# An antibody Fv against an ArsR-family regulator

An aspartate on a target helix sits between opposite charges, with an antibody arginine and an antibody aspartate both close by. The target is an ArsR-family transcriptional regulator from Burkholderiales, possibly a single domain of it. Every complex described here is a computed model, and every outcome is a prediction drawn from those models, not a measurement.

Target sequence: MTSDTLDPLLHQPLRTQIAAYLAGAGEATFSDLKRLLGVSDGNLDAHLKKLLAADYVSARKSGDGPRQQTVYALTANGREALRGYVAALQGLIAFAQPDNAAPEPPDAVRAVKA

Starting Fv: VH: QVQLVQSGAEVKKPGASVKVSCKASGYTFTISDINWVRQAPGQGLEWMGWIAPEDDDTNYAQKVQGRVTMTADTSTSTAYMDLRSLRSDDTAVYYCARLDNIDGLDYMDVWGQGTTVTVSS VL: DIVMTQTPLSLSVTPGQPASISCKSSQSLLFDDGKDRLYWYLQKPGQPPQLLIYKASNRFSGVPDRFSGSGSGTDFTLKISRVEAEDVGIYYCMQMLGSVHTFGQGTKVEIK

Backbone model:
């Protein structure tokens, strides 16, 4: 039984928050995410690069010339990965609570809407 | 006041390792990245990498990738830089610097006093 | 990595005269917020570096107004309107665009 581990890209506090925010908001600029997380440019850039490389997040340019911004959004793969990650966490929570030893199968699509 | 106080000078032989400490005081240690910068004798500044103490995330300069490990101990407000497989061209003064990101400002405003590491055979 | 190139590498300046240091980057340092990720540091003899200018043109707290930064994109300048004896040292430009940081080679400023 080897398919039950937490996704290592999403099992990191800042990357979880990035993915969850993008799922709810649809998209965000780098500046939006920096305000949300309160971290340095370098730290945020490093996390976004990891999500981009895994195709969990996509980036596009928006605007003209010097006002051009990078806008980030979850890909279909990123939404699926977040759904699976939330389902895995729900399974761990139910397993750790003896009163609820038989967890309900997660609805991964609805988990990201919360 | 905000301070970074580094460990004392080290003399090492080629092939050894060195671990330099950087103790922070006067601010909340976890809110700022710690950068490591070195300076060989008579040379310019060379960025080595940073650690984010809040989540232990790191990023290393390509030149030292594979030989360096940066860590943080939040219980003692201390950052560490461990450089392995030392060579004579690792002889340098090693600085730690706080990257202040309060109010969205990203700049290295407070520097440690420096730690001289000498690698000689 | 973004290469930072300073010119000149050395300056000898008569006290009270202006000085100007150029820094060029191998790619634009302009960020999405309209601010360039370019910084200037001074390293006085025997001391760690100290911050002078952040985000191309903003003087750090306590830095005298004879220091000014300008430029955008790939070309940046540090100016000292009247050089004083205490301004002796090595000046570095540095970029912090993204997760990798790089310094220029340094410009040594001396009093003649």
């Amino acid at each position: 039984m080897t398919s039950d581990t937490l996704d290592p890209l999403l099992h990191q506090p800042l990357r979880t928050q990035i993915a969850a925010y993008l799922a709810g908001a649809g998209e965000a600029t780098f500046s939006d995410l920096k305000r949300l997380l309160g971290v340095s440019d370098g730290n945020l850039d490093a996390h976004l690069k990891k999500l981009l490389a895994a195709d969990y997040v996509s980036a596009r340019k928006s605007g003209d010339g010097p006002r051009q911004q990078t806008v980030y959004a979850l890909t279909a793969n990123g939404r699926e990965a977040l759904r699976g990650y939330v389902a895995a966490l729900q399974g761990l929570i139910a397993f750790a609570q003896p009163d609820n030893a038989a967890p309900e199968p997660p609805d991964a699509v609805r988990a990201v809407k919360a | 006041q905000v301070q970074l106080v580094q460990s004392g000078a080290e003399v090492k032989k080629p092939g050894a390792s060195v671990k330099v400490s950087c103790k922070a005081s006067g601010y909340t240690f976890t809110i700022s990245d710690i950068n490591w910068v070195r300076q060989a004798p008579g040379q310019g500044l060379e960025w080595m990498g940073w650690i984010a103490p809040e989540d232990d995330d790191t990023n290393y300069a390509q030149k030292v990738q594979g030989r360096v490990t940066m860590t943080a101990d939040t219980s003692t407000s201390t950052a560490y830089m461990d450089l392995r497989s030392l060579r004579s061209d690792d002889t340098a003064v090693y600085y730690c610097a706080r990257l202040d990101n309060i109010d969205g400002l990203d700049y290295m405003d407070v520097w440690g006093q420096g730690t001289t590491v000498t690698v000689s055979s | 990595d973004i290469v930072m190139t300073q010119t000149p590498l050395s300056l000898s300046v008569t006290p009270g005269q202006p000085a100007s240091i150029s820094c060029k980057s191998s790619q634009s340092l302009l960020f999405d917020d309209g601010k360039d990720r370019l910084y200037w540091y001074l390293q006085k003899p025997g001391q760690p570096p100290q911050l002078l200018i952040y985000k191309a043109s903003n003087r750090f707290s306590g830095v005298p107004d004879r220091f000014s930064g300008s430029g955008s994109g790939t070309d940046f300048t540090l100016k000292i309107s009247r050089v004083e004896a205490e301004d002796v040292g090595i000046y570095y430009c540095m970029q912090m665009l993204g997760s990798v940081h790089t310094f220029g080679q340094g410009t040594k400023v001396e009093i003649k």

Numbering is sequential along each chain and follows no antibody scheme. Binder residues are marked heavy or light, and the aspartate between the two charges is target D41. Each variant is built on the parent, the best design so far, and compared with it.

## CDR-L1 at the target strand and D41

Light D32Y replaces an aspartate that lies against target Q69 and hydrogen-bonds to the backbone of target T70. The variant ranks far worse than the parent. It has no reliable pose, so new contacts cannot be read. A likely cost is the carboxylate, a compact acceptor well suited to an exposed strand backbone.

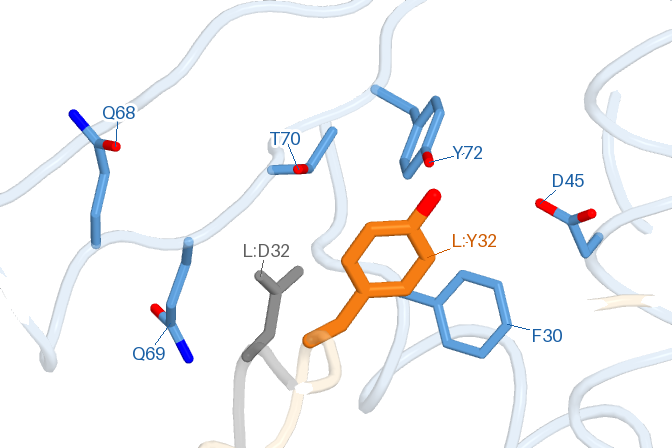
Light D32Y overlaid on the parent's pose near target F30, Q69 and T70, with the old side chain gray, the new one orange and target residues blue. The close-ups each come from a single predicted structure, whose polar contacts are dashed; the text goes by what most predictions agree on, which may be fewer bonds.

Light R37S removes the arginine that forms a salt bridge with target D41. Predicted affinity is much lower, and the placement of the Fv becomes uncertain. Serine is short and neutral, so it probably leaves that target charge uncompensated beside heavy D106, another acid.

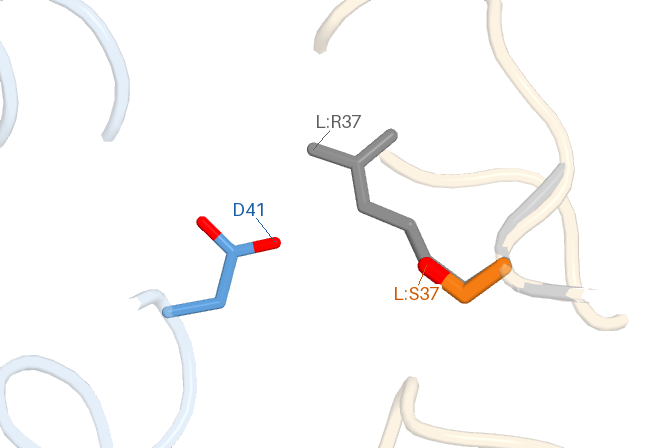
Light R37S, superposed on the parent's pose, with target D41.

Light D32M puts methionine in place of the aspartate touching target Q69 and T70. This variant scores far below the parent and yields no dependable complex. Methionine is flexible and can pack, but its sulfur is presumably a poor substitute in the backbone hydrogen bond.

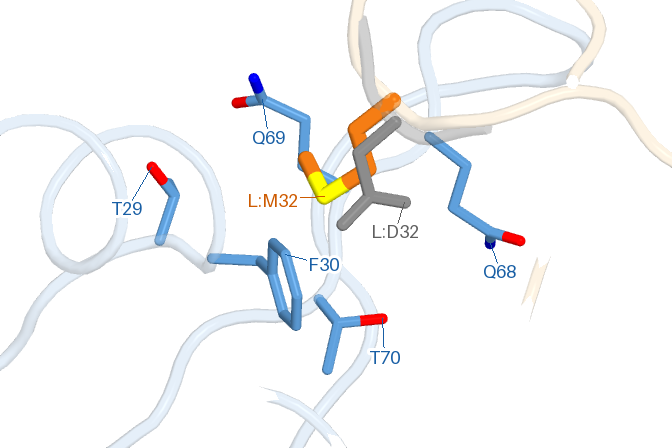
Light D32M laid onto the parent's pose beside target F30, Q69 and T70.

Light D32Q offers an amide to the same two strand residues. It underperforms in silico by a wide margin, again without a settled pose. Glutamine can hydrogen-bond, so polarity alone seems insufficient; aspartate's shorter reach, its charge or both may matter.

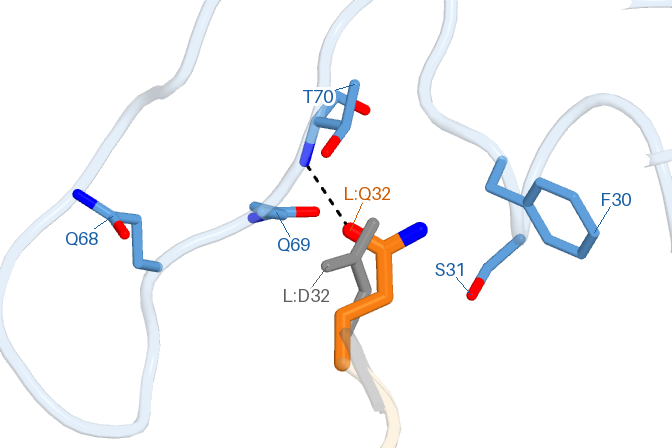
Light D32Q with target F30, S31, Q69 and T70.

Light R37Y exchanges the salt-bridge partner of target D41 for an aromatic side chain. The variant ranks far worse, and its binding geometry is unresolved. Neither a small nor a large neutral residue stands in for arginine, which points to a need for positive charge.

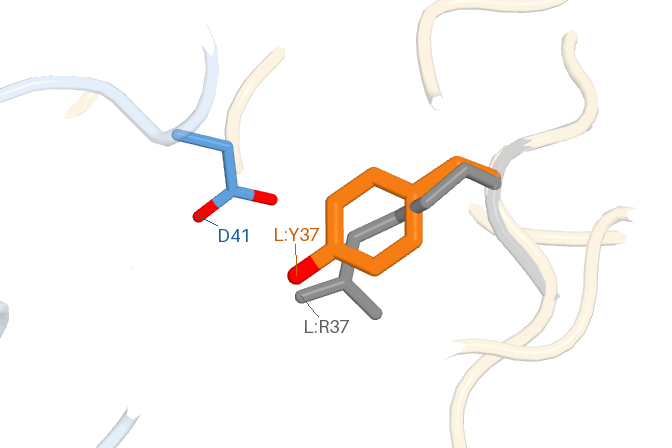
Light R37Y overlaid on the parent's pose next to target D41.

## CDR-H2 at target Q12 and H47

Heavy D55R reverses the charge of a residue that hydrogen-bonds to target Q12 and H47. Predicted affinity is far lower, with no trustworthy arrangement of the chains. Aspartate accepts hydrogen bonds, whereas arginine donates them and needs more room, so it probably cannot serve the same partners.

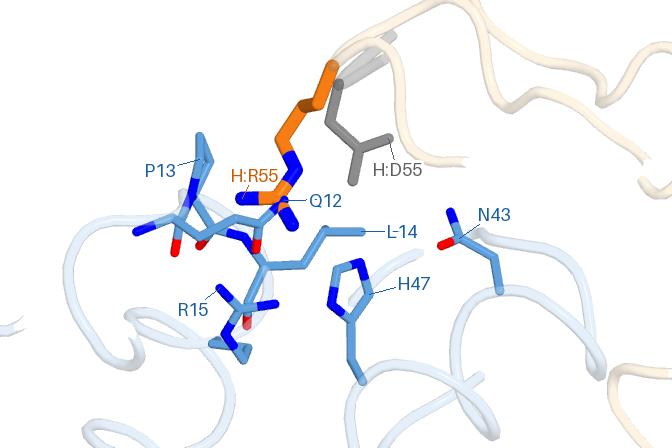
Heavy D55R superposed on the parent's pose among target Q12, L14, R15 and H47.

## The CDR-L1 rim and CDR-L3

Light D33N neutralizes an aspartate that only grazes target S31. The variant scores below the parent, and its pose is uncertain. So faint a contact does not explain the loss, though the nearly unchanged shape suggests a role for charge or loop conformation.

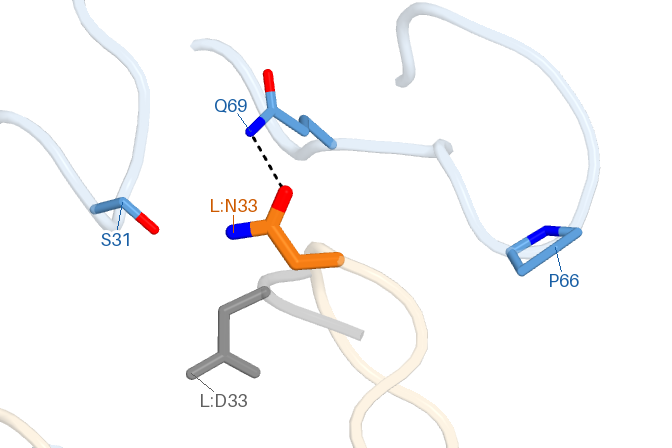
Light D33N with target S31, P66 and Q69.

Light S99Y enlarges a serine that rests on target G42 and hydrogen-bonds to target D45 through both backbone and side chain. It ranks worse, and the starting design remains the parent. No pose is firm enough to interpret, but a ring may well be too large where CDR-L3 approaches the helix so closely.

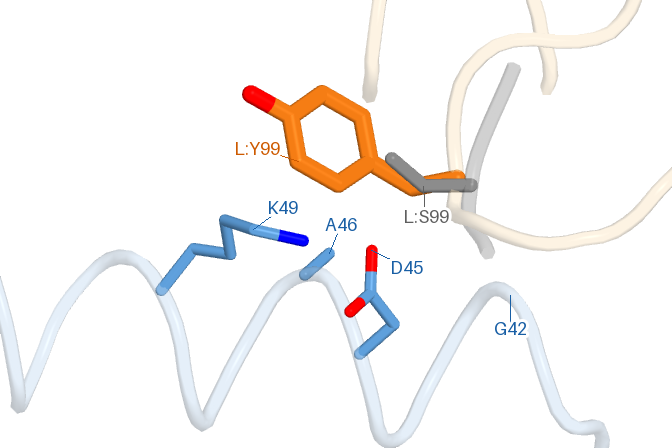
Light S99Y beside target G42, D45, A46 and K49.

## Around target V39 to A46

Heavy E54I changes a CDR-H2 glutamate that has no consistent target contact. Predicted affinity is higher, and this variant becomes the parent. The isoleucine packs against target V39, and heavy A52 gains a contact with target N43. A branched hydrocarbon likely suits the valine better than a carboxylate does and may help seat the loop.

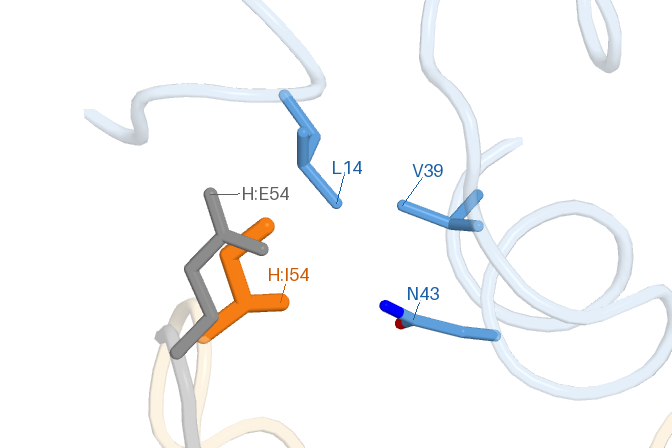
Heavy E54I with target L14, V39 and N43.

Heavy D33I, in CDR-H1, replaces the aspartate that hydrogen-bonds to target S40. The variant falls far below its parent in the ranking and has no convincing docked position. Isoleucine cannot accept a bond from the serine hydroxyl, which may leave that polar group covered but unpaired.

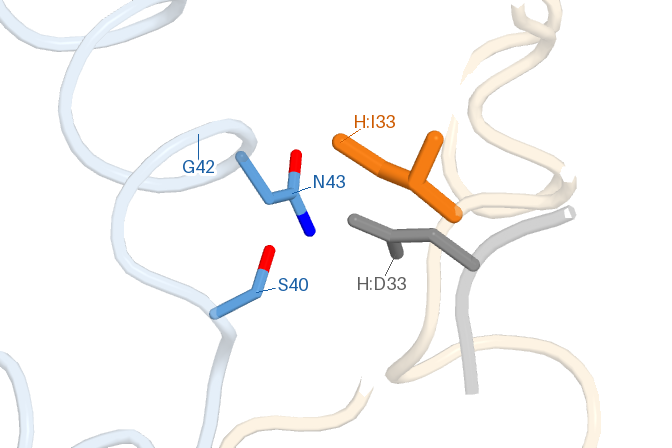
Heavy D33I near target S40, G42 and N43.

Light S99L alters a serine that, in the current parent, fits against target G42, D45 and A46 and hydrogen-bonds to D45 and K49. It underperforms in silico. The pose shifts, and leucine keeps only the contact with target A46. Heavy I54, D55 and L99 pick up target L14, P13 and S40, respectively, but heavy D33 loses its bond to target S40 and heavy W50 leaves target G42 and A46. Together with the tyrosine result, this suggests that bulk at light 99 disturbs the fit along the helix.

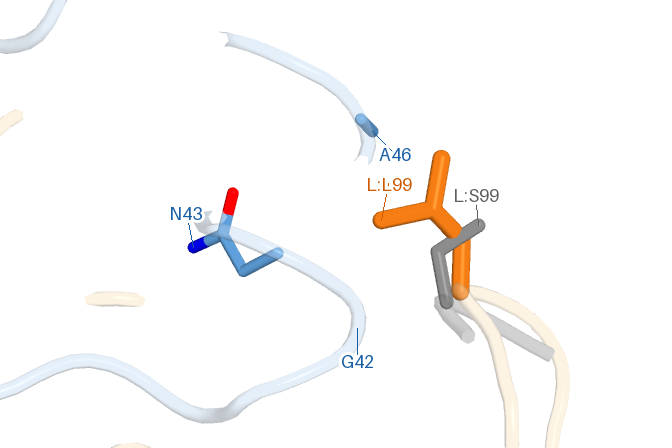
Light S99L with target G42, N43 and A46, the parent binder laid onto the new pose.

## The heavy-chain periphery

Heavy I31Q makes a polar residue of a CDR-H1 isoleucine that has no lasting contact with the target. The variant outperforms the parent in silico, and the substitution is carried forward with heavy E54I. Glutamine makes no lasting contact either, so the contacts do not account for the gain. An amide may simply be more comfortable in solvent.

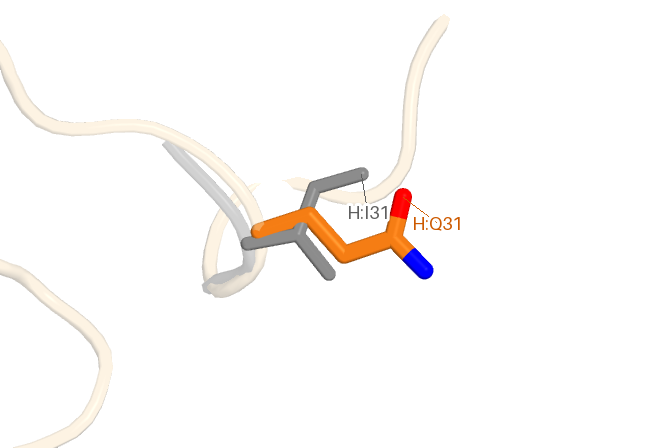
Heavy I31Q, with no target residue near enough to draw.

Heavy D56G strips the side chain from a CDR-H2 aspartate with no regular target partner. Predicted affinity is essentially unchanged, and the parent keeps its aspartate. Glycine also finds no partner. Although the acids on either side engage the target, this one appears dispensable.

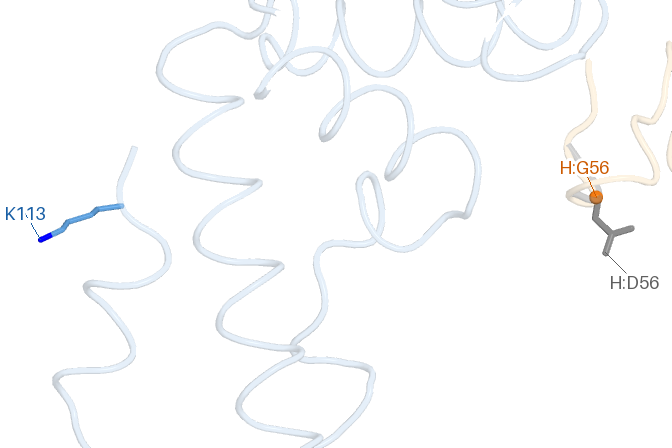
Heavy D56G with target K113.

## The light chain at target G42, F30 and T70

Light H101Y replaces a CDR-L3 histidine that makes no stable contact with the target. This variant scores above the parent and takes its place. The tyrosine just brushes target G42, too little to explain the result alone. The larger ring might fill space near the glycine or support its own loop.

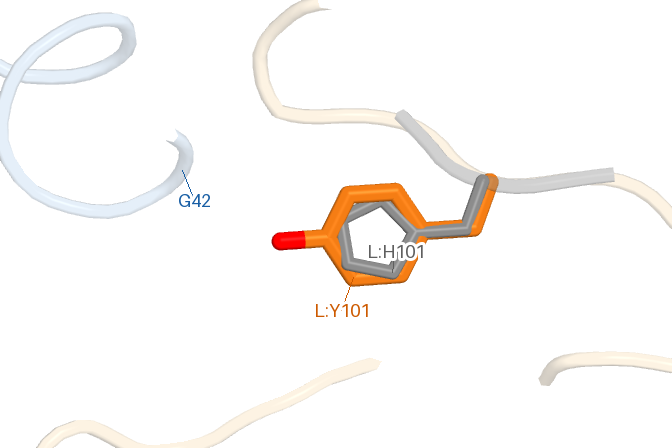
Light H101Y beside target G42.

Light F31I trades the CDR-L1 ring lying against target F30 for a branched aliphatic group. Predicted affinity is lower. Isoleucine still reaches target F30, but light D32 switches its hydrogen bonds from target T70 to target S31, and heavy I54 loses target V39. The aromatic pairing probably helps hold the loop, and perhaps the whole Fv, in register.

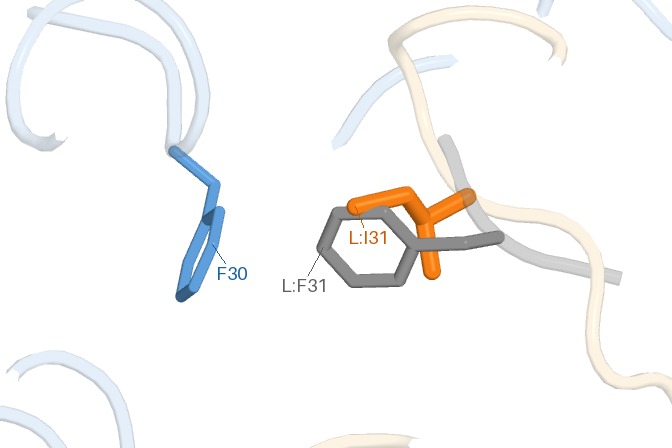
Light F31I against target F30.

Light D32Y is now made on the current parent, where the aspartate touches target Q69 and hydrogen-bonds to both the backbone and side chain of target T70. The variant ranks worse and is not kept. This time the pose is readable: tyrosine lies against target F30 and T70, light F31 gains target D41, and the hydrogen bonds to T70 are gone. Added packing apparently does not repay those bonds, consistent with the other substitutions at this position.

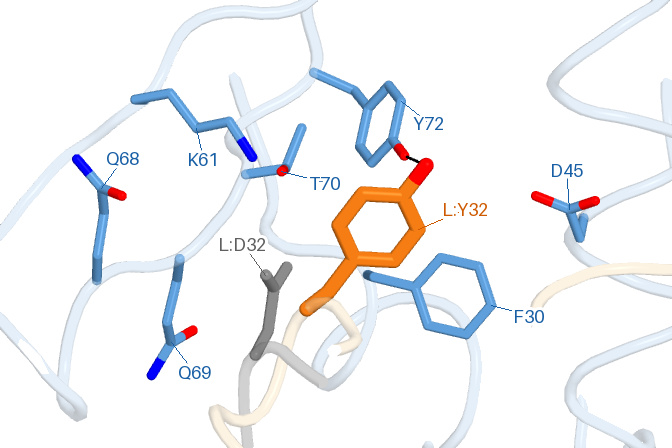
Light D32Y among target F30, K61, Q69, T70 and Y72.

## The interface as a whole

The best design carries heavy I31Q/E54I and light H101Y. It ranks far better than the start, and its interface is modelled with confidence.

Best Fv: VH: QVQLVQSGAEVKKPGASVKVSCKASGYTFTQSDINWVRQAPGQGLEWMGWIAPIDDDTNYAQKVQGRVTMTADTSTSTAYMDLRSLRSDDTAVYYCARLDNIDGLDYMDVWGQGTTVTVSS VL: DIVMTQTPLSLSVTPGQPASISCKSSQSLLFDDGKDRLYWYLQKPGQPPQLLIYKASNRFSGVPDRFSGSGSGTDFTLKISRVEAEDVGIYYCMQMLGSVYTFGQGTKVEIK

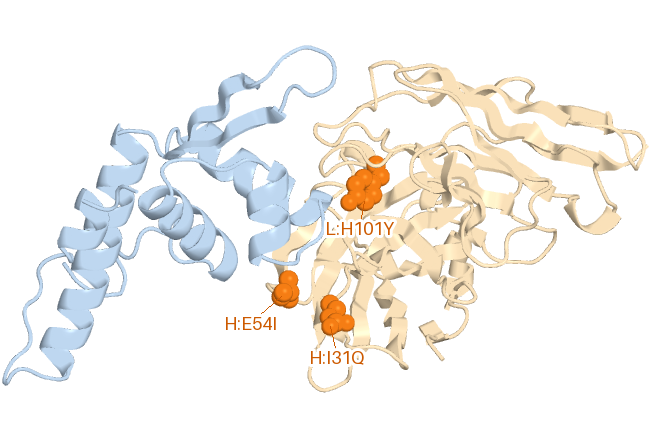
The whole complex, with the target pale blue, the binder pale orange and the side chains that differ from the start as orange spheres.

The predictions favor closely matched polar side chains at the main anchors: aspartate at light 32 for target T70, at heavy 33 for target S40 and at heavy 55 for target Q12 and H47, with arginine at light 37 for target D41. They also favor a small serine at light 99 against the helix, an aromatic ring at light 31 for target F30, and a hydrophobic residue at heavy 54 for target V39. Glutamine at heavy 31, tyrosine at light 101 and aspartate at light 33 are preferred for less clear reasons.

Other modelled contacts go untested by substitution. Heavy W50 covers target G42, N43 and A46, heavy N101 bonds to the backbone of target V39, and heavy D57 and D106 form salt bridges with target K50 and K34, respectively.

The changes to avoid, on these predictions, are removing or reversing an anchor's charge, crowding the helix at light 99, and trading hydrogen bonds for bulk. Higher predicted affinity comes from keeping the anchors and adjusting nearby positions that start without a steady partner.